# Side-chain swaps in a minibinder against a ferredoxin-like protein

The target is the ferredoxin-like protein of Rhizobium leguminosarum.

Target sequence: MKATTIERIEDKLYQNRYLVDTRRPHITVRPHRSPSPSLLALTQICPAKCYEVNEIGQVAIVSDGCLECGTCRVLAEASGDIKWNYPRGGFGVLFKFG

Starting minibinder: SNPFARYFKKLLDMAKEGKLSKKEQKKLEKEGKKDVRKEIKKEIKELEDKGEEGESEEGLYMLERLKRMLKVFKDWFDDEEHMKNVFKIIPALA

Predicted complex (target, then binder):
């Protein structure tokens, strides 16, 4: 018995729930050897604490709790340190102009 | 735009202009906590006043997110050590 059919049904149910609950902004952090001052600041300023310094000294994002407030865009988007990638079809509808 | 992001834009702009003295920092901390929370509470009330239209799947998602914002932002501003660090970081970025 293949798990593929069961996974499709389960994926459908969980994907609908996760699309509502886990609206992650598709934010990517620019690859870097040493984090810029702006990236380091995000580890302190992000209200949802999405940015952390990892074990090799780089800033990484864990966006599970992201509030989509846009503060990191104010601090780090123009420099190219981060990029916001809204997925098509439903994500980001609340803030398409902010 | 989100009121929290606007708050930080204001902090950065004031720091770039050399106007972020310790007196202004205390004032801005108080204003940020009050004004950011006030805007979020207003959005929550508007959703709650929609009744059953606000109880749609999208409306309930928005309401849950706004309530989480309110708690997260309150805790963020209430952490005195954190706010001291924020006011050290912002001028350094300017």
């Amino acid at each position: 018995m293949k798990a593929t059919t069961i996974e499709r049904i389960e994926d459908k149910l969980y994907q609908n729930r996760y699309l509502v609950d886990t609206r992650r902004p598709h934010i990517t952090v620019r690859p870097h050897r040493s984090p810029s001052p702006s990236l380091l600041a995000l580890t302190q300023i992000c209200p949802a604490k999405c940015y952390e310094v990892n074990e090799i000294g780089q800033v990484a994002i864990v966006s599970d709790g992201c509030l989509e407030c846009g503060t990191c865009r104010v601090l780090a988007e123009a420099s190219g340190d981060i990029k916001w990638n809204y997925p098509r079809g439903g994500f980001g509808v609340l803030f398409k102009f902010g | 735009s989100n009121p929290f992001a606007r708050y930080f834009k204001k902090l950065l702009d004031m720091a770039k202009e050399g106007k972020l003295s310790k007196k202004e920092q205390k004032k801005l901390e108080k204003e940020g906590k009050k004004d950011v929370r006030k805007e979020i509470k207003k959005e929550i009330k508007e959703l709650e006043d929609k009744g059953e239209e606000g109880e749609s799947e999208e409306g309930l998602y928005m309401l849950e997110r706004l309530k989480r914002m309110l708690k997260v932002f309150k805790d963020w501003f209430d952490d005195e050590e954190h706010m001291k660090n924020v006011f050290k970081i912002i001028p350094a970025l300017a």

All structures and outcomes here are computed rather than measured, with each effect judged by comparing predicted interfaces.

## 1. Positions 5 and 9

Swapping binder alanine 5 to valine and lysine 9 to isoleucine reduces predicted binding. Val5 settles against target Gly70, which alanine only grazed, but Ile9 nearly loses the lysine's contact with target Val74, and the binder shifts. Both new residues branch near the backbone, which may suit the first helix poorly.

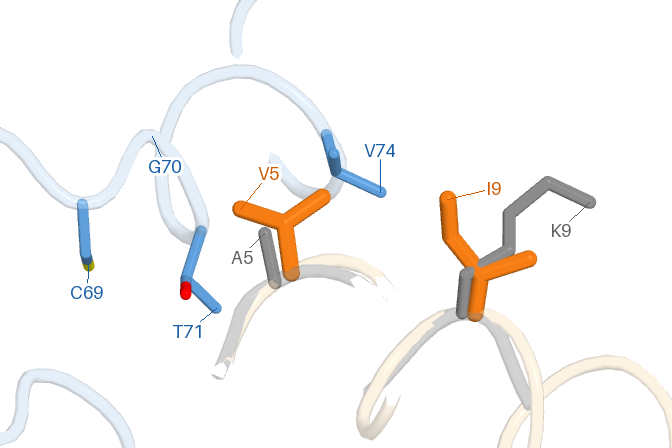
Alanine 5 to valine and lysine 9 to isoleucine, old side chains gray and new ones orange, with target Cys69, Gly70, Thr71 and Val74 in blue. Dashes in these pictures mark polar contacts in a single prediction; the description keeps to bonds found in a majority of the models.

## 2. Positions 2, 4 and 93

Predicted binding is reduced with asparagine 2 to tryptophan, phenylalanine 4 to glutamine and leucine 93 to isoleucine. Trp2 adds hydrogen bonds to the target backbone at Glu68 and Phe97, and Ile93 adds target Ser38 to the leucine's contacts. Gln4, however, leaves target Pro47 and Thr71 for Cys69. Losing an aromatic ring against proline plausibly outweighs the gains.

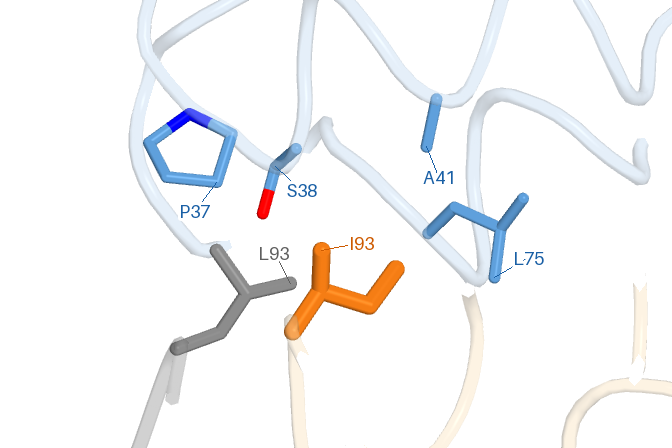
Leucine 93 to isoleucine, with target Pro37, Ser38, Ala41 and Leu75.

## 3. Positions 2 and 76

Asparagine 2 to valine with tryptophan 76 to glycine greatly reduces predicted binding. Val2 still meets target Cys69. Trp76 covered target Ile45 and Pro47 and hydrogen-bonded to the Ile45 backbone; glycine replaces none of this. The binder moves and its Met69 leaves target Leu67, suggesting that the missing indole unsettles neighboring contacts.

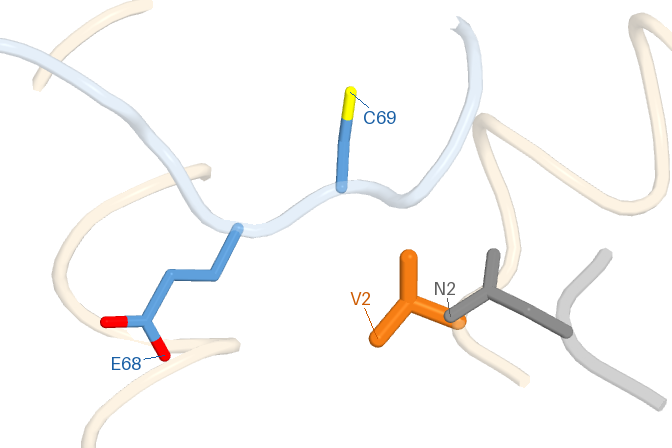
Asparagine 2 to valine, with target Glu68 and Cys69.

## 4. Positions 2, 53 and 72

This variant takes asparagine 2 to glycine, glutamate 53 to aspartate and valine 72 to alanine, and predicted binding is reduced. Ala72 scarcely reaches target Pro47 and Leu67, where valine nestled, and Gly2 retains little contact with target Cys69. Position 53 has no steady partner either way, so lost packing is the likelier cause.

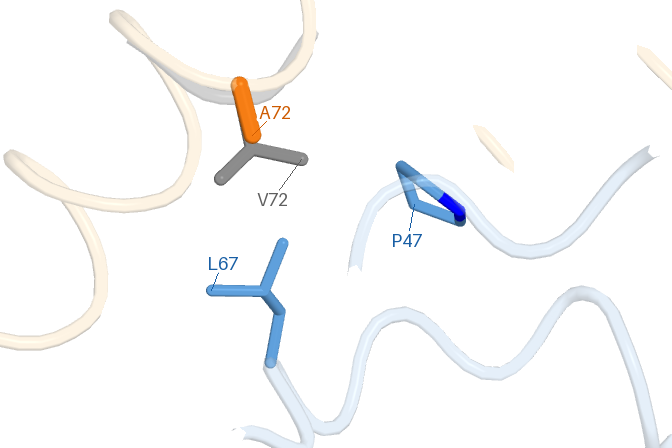
Valine 72 to alanine, with target Pro47 and Leu67.

## 5. Positions 9 and 65

Lysine 9 to glutamine and arginine 65 to histidine leave predicted binding essentially unchanged. Gln9 preserves the contact with target Val74. Where arginine skimmed the surface, His65 rests against target Leu67 and Leu94 and hydrogen-bonds to the Leu67 backbone. The closer fit brings no clear benefit, and the start remains the running best.

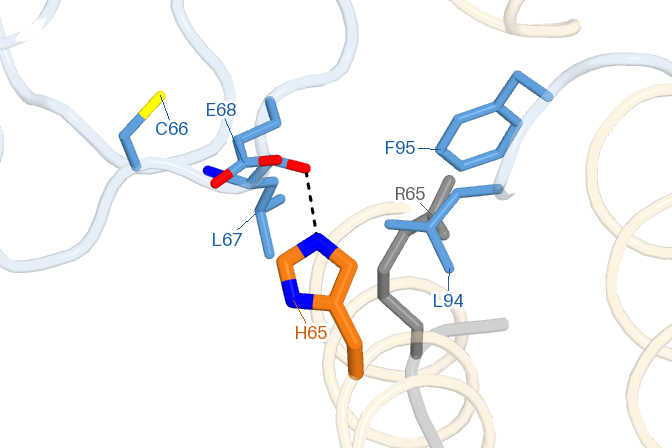
Arginine 65 to histidine, with target Leu67, Glu68 and Leu94.

## 6. Positions 4, 36 and 65

With phenylalanine 4 to methionine, valine 36 to tryptophan and arginine 65 to histidine, predicted binding is about the same. Met4 loses target Thr71 but keeps Pro47, so another hydrophobic side chain may serve here. Position 36 still has no stable target contact, while His65 lies against target Leu67 and Val93.

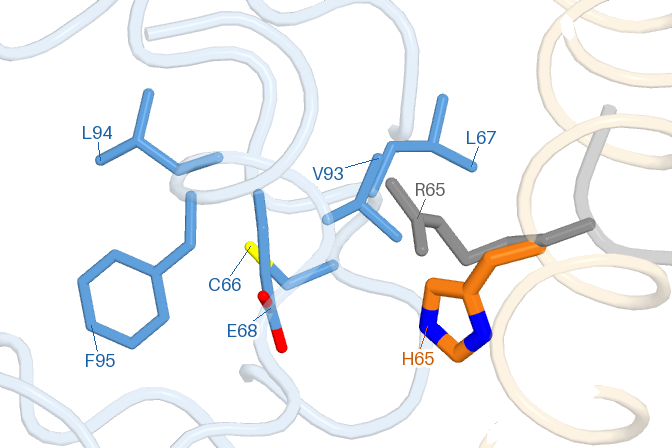
Arginine 65 to histidine, with target Leu67, Val93 and Leu94.

## 7. Positions 68, 69 and 76

Changing arginine 68 to threonine, methionine 69 to phenylalanine and tryptophan 76 to methionine reduces predicted binding. In a shifted pose, Thr68 reaches target Thr5 and Ile9, and Phe69 keeps target Leu67. Met76 loses the hydrogen bond to target Ile45 and only brushes Pro47. Binder Phe4 also leaves that proline, so uncovering this patch may explain the decline.

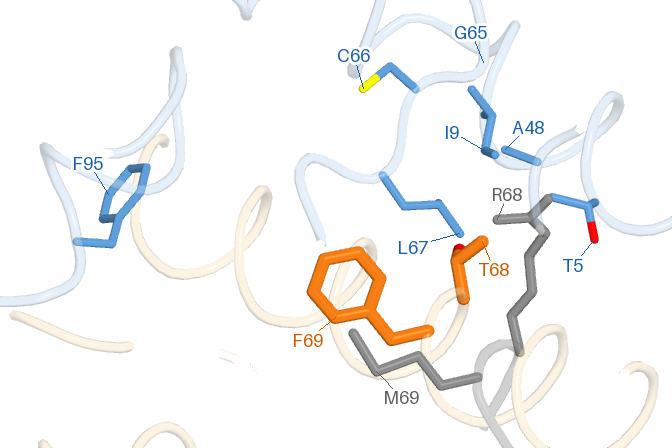
Arginine 68 to threonine and methionine 69 to phenylalanine, with target Thr5, Ile9 and Leu67.

## 8. Positions 61 and 93

Predicted binding is effectively unchanged by tyrosine 61 to alanine and leucine 93 to methionine. Ala61 gives up target Val20, and Met93 trades target Pro37 for Ser38 and Leu75. As the binder shifts, its Ala5 gains a hydrogen bond to target Thr71. Either the tyrosine contributes little or the gains offset its loss.

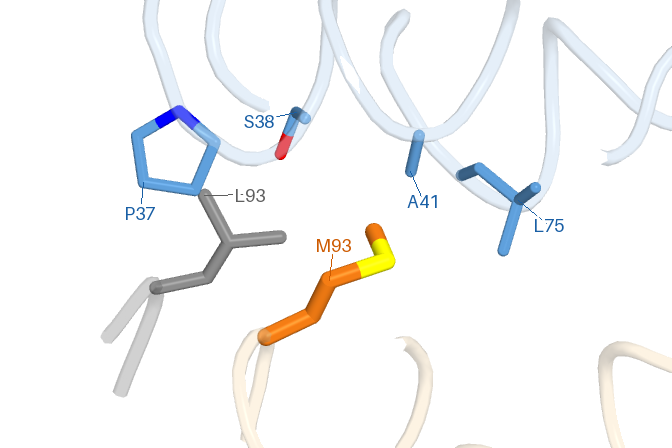
Leucine 93 to methionine, with target Pro37, Ser38, Ala41 and Leu75.

## 9. Positions 9, 62 and 85

Lysine 9 to glutamine, methionine 62 to glutamate and asparagine 85 to threonine slightly improve predicted binding, giving a new running best. Position 62 exchanges a hydrophobic contact with target Leu94 for a salt bridge to Arg23, and in the shifted pose binder Tyr61 hydrogen-bonds to target Glu68. Positions 9 and 85 keep their contacts, so charge pairing is a plausible contributor, though it is not tested alone.

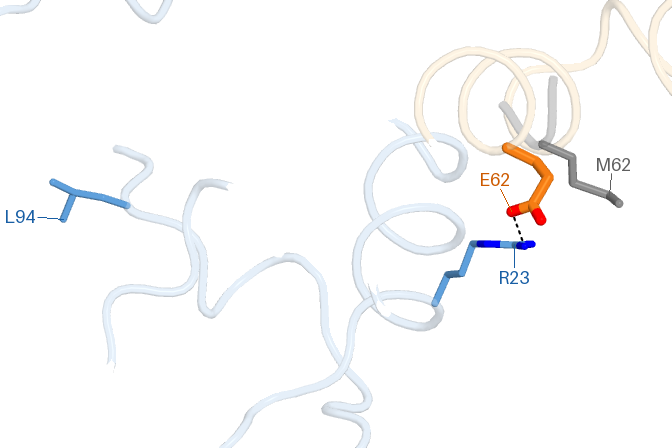
Methionine 62 to glutamate, with target Arg23 and Leu94.

## 10. Positions 2, 8 and 86

After swapping asparagine 2 to methionine, phenylalanine 8 to lysine and valine 86 to leucine, predicted binding is greatly reduced. Phe8 lay across target Ile45 and Thr71, whereas Lys8 turns to Val74. Binder Met2 and Phe4 also lose their former partners, although Leu86 engages target Gln44 and Ile45. A charged side chain probably substitutes poorly for the ring on this largely nonpolar surface.

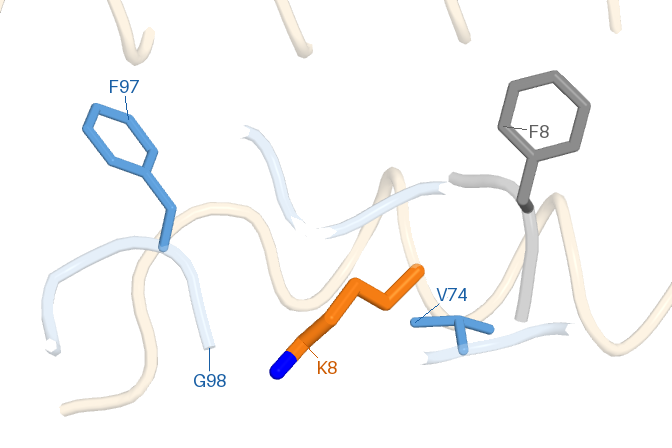
Phenylalanine 8 to lysine, with target Val74, Phe97 and Gly98.

## 11. Positions 61 and 69

Tyrosine 61 to aspartate with methionine 69 to arginine reduces predicted binding. Asp61 leaves target Arg23 and Glu68 for a hydrogen bond to Gln15. Arg69 bonds to the target Leu67 backbone, but binder Arg65 loses its own bond there. Placing a charge against leucine may be costly, though the swaps cannot be separated.

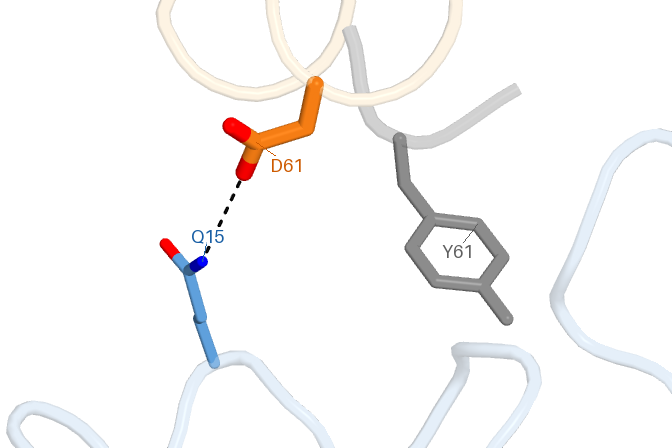
Tyrosine 61 to aspartate, with target Gln15.

## 12. Positions 61 and 65

Tyrosine 61 to glutamate with arginine 65 to histidine improves predicted binding, and both swaps carry forward. Glu61 gives up the tyrosine's contacts. His65 keeps the hydrogen bond to the target Leu67 backbone, while the positive charge that Arg65 held near target Arg23 is gone. Relief of that repulsion may help, but histidine brought no clear gain in variants 5 and 6, so any benefit may depend on Glu61 or the newer pose.

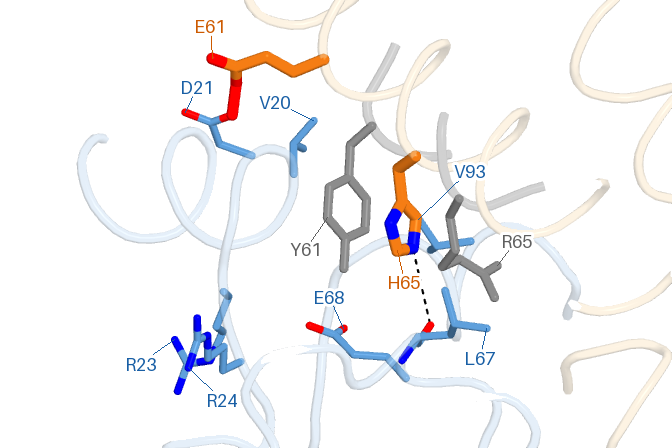
Tyrosine 61 to glutamate and arginine 65 to histidine, with target Arg23, Leu67, Glu68 and Val93.

## 13. Positions 2 and 85

Predicted binding is sharply reduced by asparagine 2 to valine and threonine 85 to histidine. His85 gains a hydrogen bond to target Gln44, but Val2 almost loses target Cys69. Binder Ser1 and Pro3 come away from target Phe97, and binder Ala5 from target Thr71. The rearranged N-terminus seems the likelier liability.

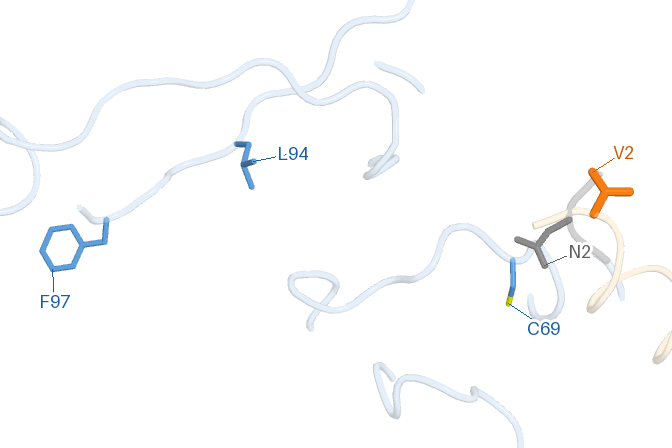
Asparagine 2 to valine, with target Cys69, Leu94 and Phe97.

## 14. Positions 2 and 62

This variant pairs asparagine 2 to glutamate with glutamate 62 to serine, and predicted binding is greatly reduced. Glu2 keeps target Cys69 and adds Val93 and Phe97. Ser62 makes a backbone hydrogen bond to target Lys96, which Glu62 merely grazes in the running best. Yet the same N-terminal contacts disappear as in variant 13, hinting that Asn2 helps position this segment.

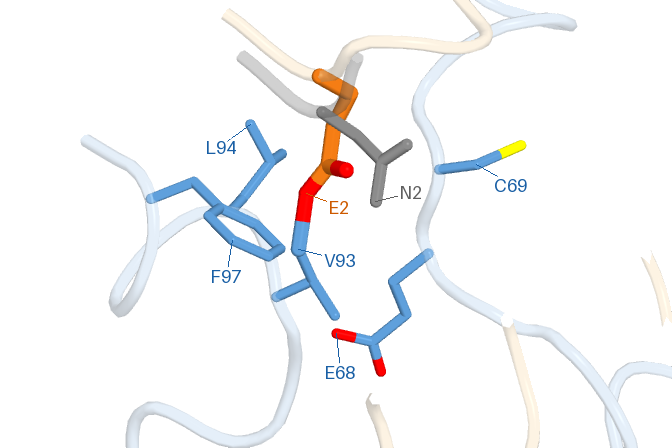
Asparagine 2 to glutamate, with target Cys69, Val93 and Phe97.

## 15. Positions 65, 73 and 76

Histidine 65 to leucine, phenylalanine 73 to leucine and tryptophan 76 to valine leave predicted binding roughly unchanged. Hydrogen bonds to the target backbone at Leu67 and Ile45 vanish, Leu73 disengages, and Val76 retains only target Pro47. The shifted binder's N-terminus finds target Phe95, but the contacts do not readily explain why such losses are tolerated.

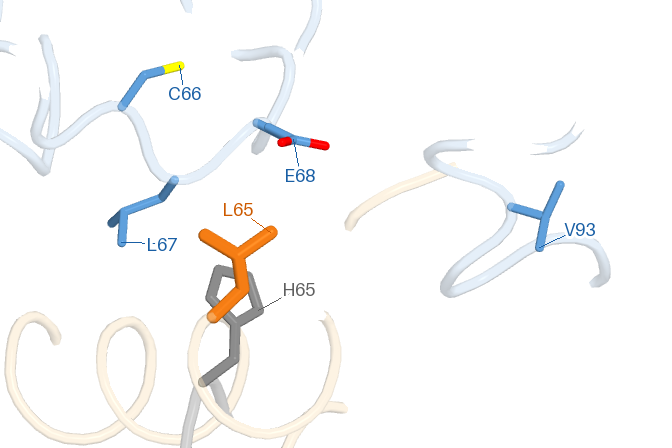
Histidine 65 to leucine, with target Cys66, Leu67, Glu68 and Val93.

## 16. Positions 58 and 62

With glutamate 58 to tyrosine and glutamate 62 to tyrosine, predicted binding holds about level. Both rings lean on target Leu94, whereas the glutamates made little contact. Extra hydrophobic surface here appears to offer no net advantage, and the running best stands.

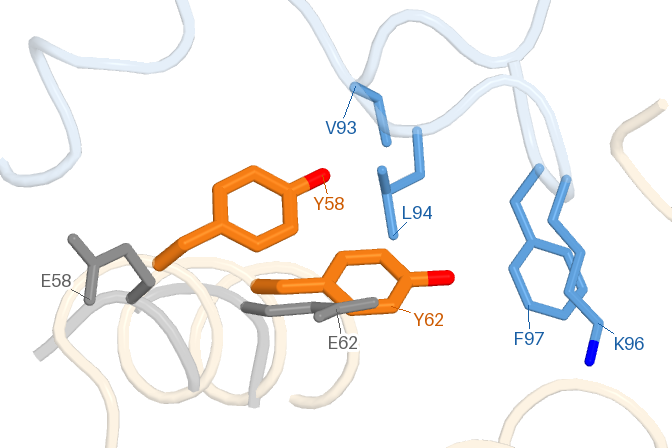
Glutamate 58 to tyrosine and glutamate 62 to tyrosine, with target Val93, Leu94, Lys96 and Phe97.

## 17. Positions 50 and 81

Predicted binding is slightly improved by lysine 50 to methionine and glutamate 81 to aspartate, and both swaps are kept. Lys50 sat near the like charge of target Lys96, while neutral Met50 lightly touches target Ile9 and Lys12. Position 81 has no steady contact before or after, so reduced repulsion is a reasonable interpretation.

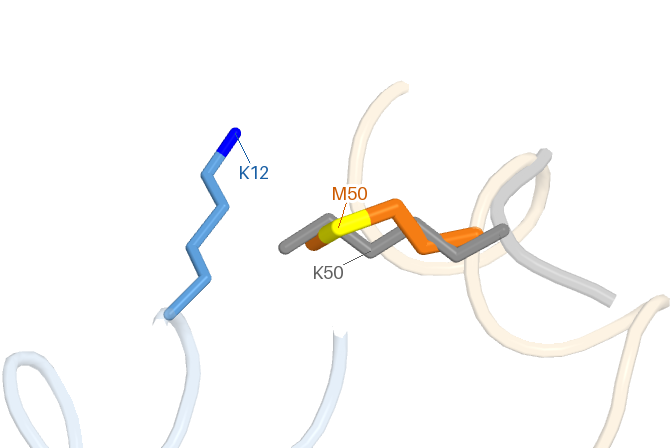
Lysine 50 to methionine, with target Lys12.

## What this target wants from a binder

Variant 17 is the overall best, with a confidently modelled interface and predicted binding greatly improved over the start. It carries Gln9, Met50, Glu61, Glu62, His65, Asp81 and Thr85.

Final sequence: SNPFARYFQKLLDMAKEGKLSKKEQKKLEKEGKKDVRKEIKKEIKELEDMGEEGESEEGLEELEHLKRMLKVFKDWFDDEDHMKTVFKIIPALA

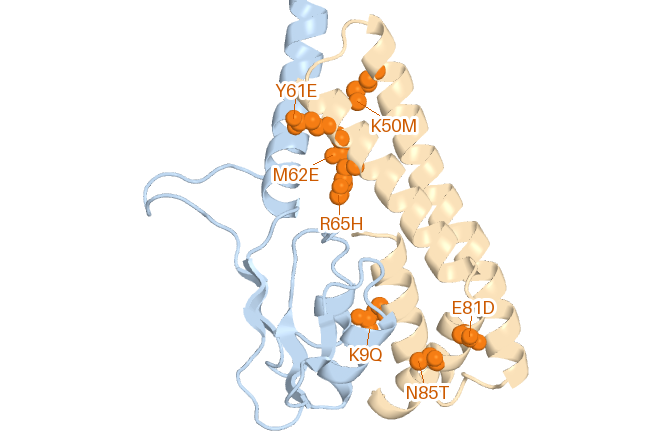
The final complex, with the target pale blue, the binder pale orange and side chains that differ from the start as orange spheres.

The predictions favor hydrophobic cover over target Ile45, Pro47, Leu67 and Thr71, supplied by binder Phe4 and Phe8 on the first helix and Met69, Val72, Phe73 and Trp76 on the third. Binder Leu12, Ile89 and Leu93 extend it to target Leu75, Ala41 and Pro37. Some hydrophobic replacements are tolerated, including Met4 and, in one combination, Leu73 and Val76, although the variant with Phe69 and Met76 fares worse.

Around this core, they favor acidic or neutral side chains facing the target's basic residues. In the final model, binder Glu58 and Glu62 form salt bridges with target Arg17 and Arg23, binder His65 bonds to the target Leu67 backbone, and binder Met50 replaces a lysine.

They also favor keeping binder Asn2, since every variant replacing it loses ground, although always alongside other swaps. The changes they argue against are polar or charged residues at binder positions 4, 8 and 69, very small residues at 72 and 76, and positive charge near target Arg23 or Lys96.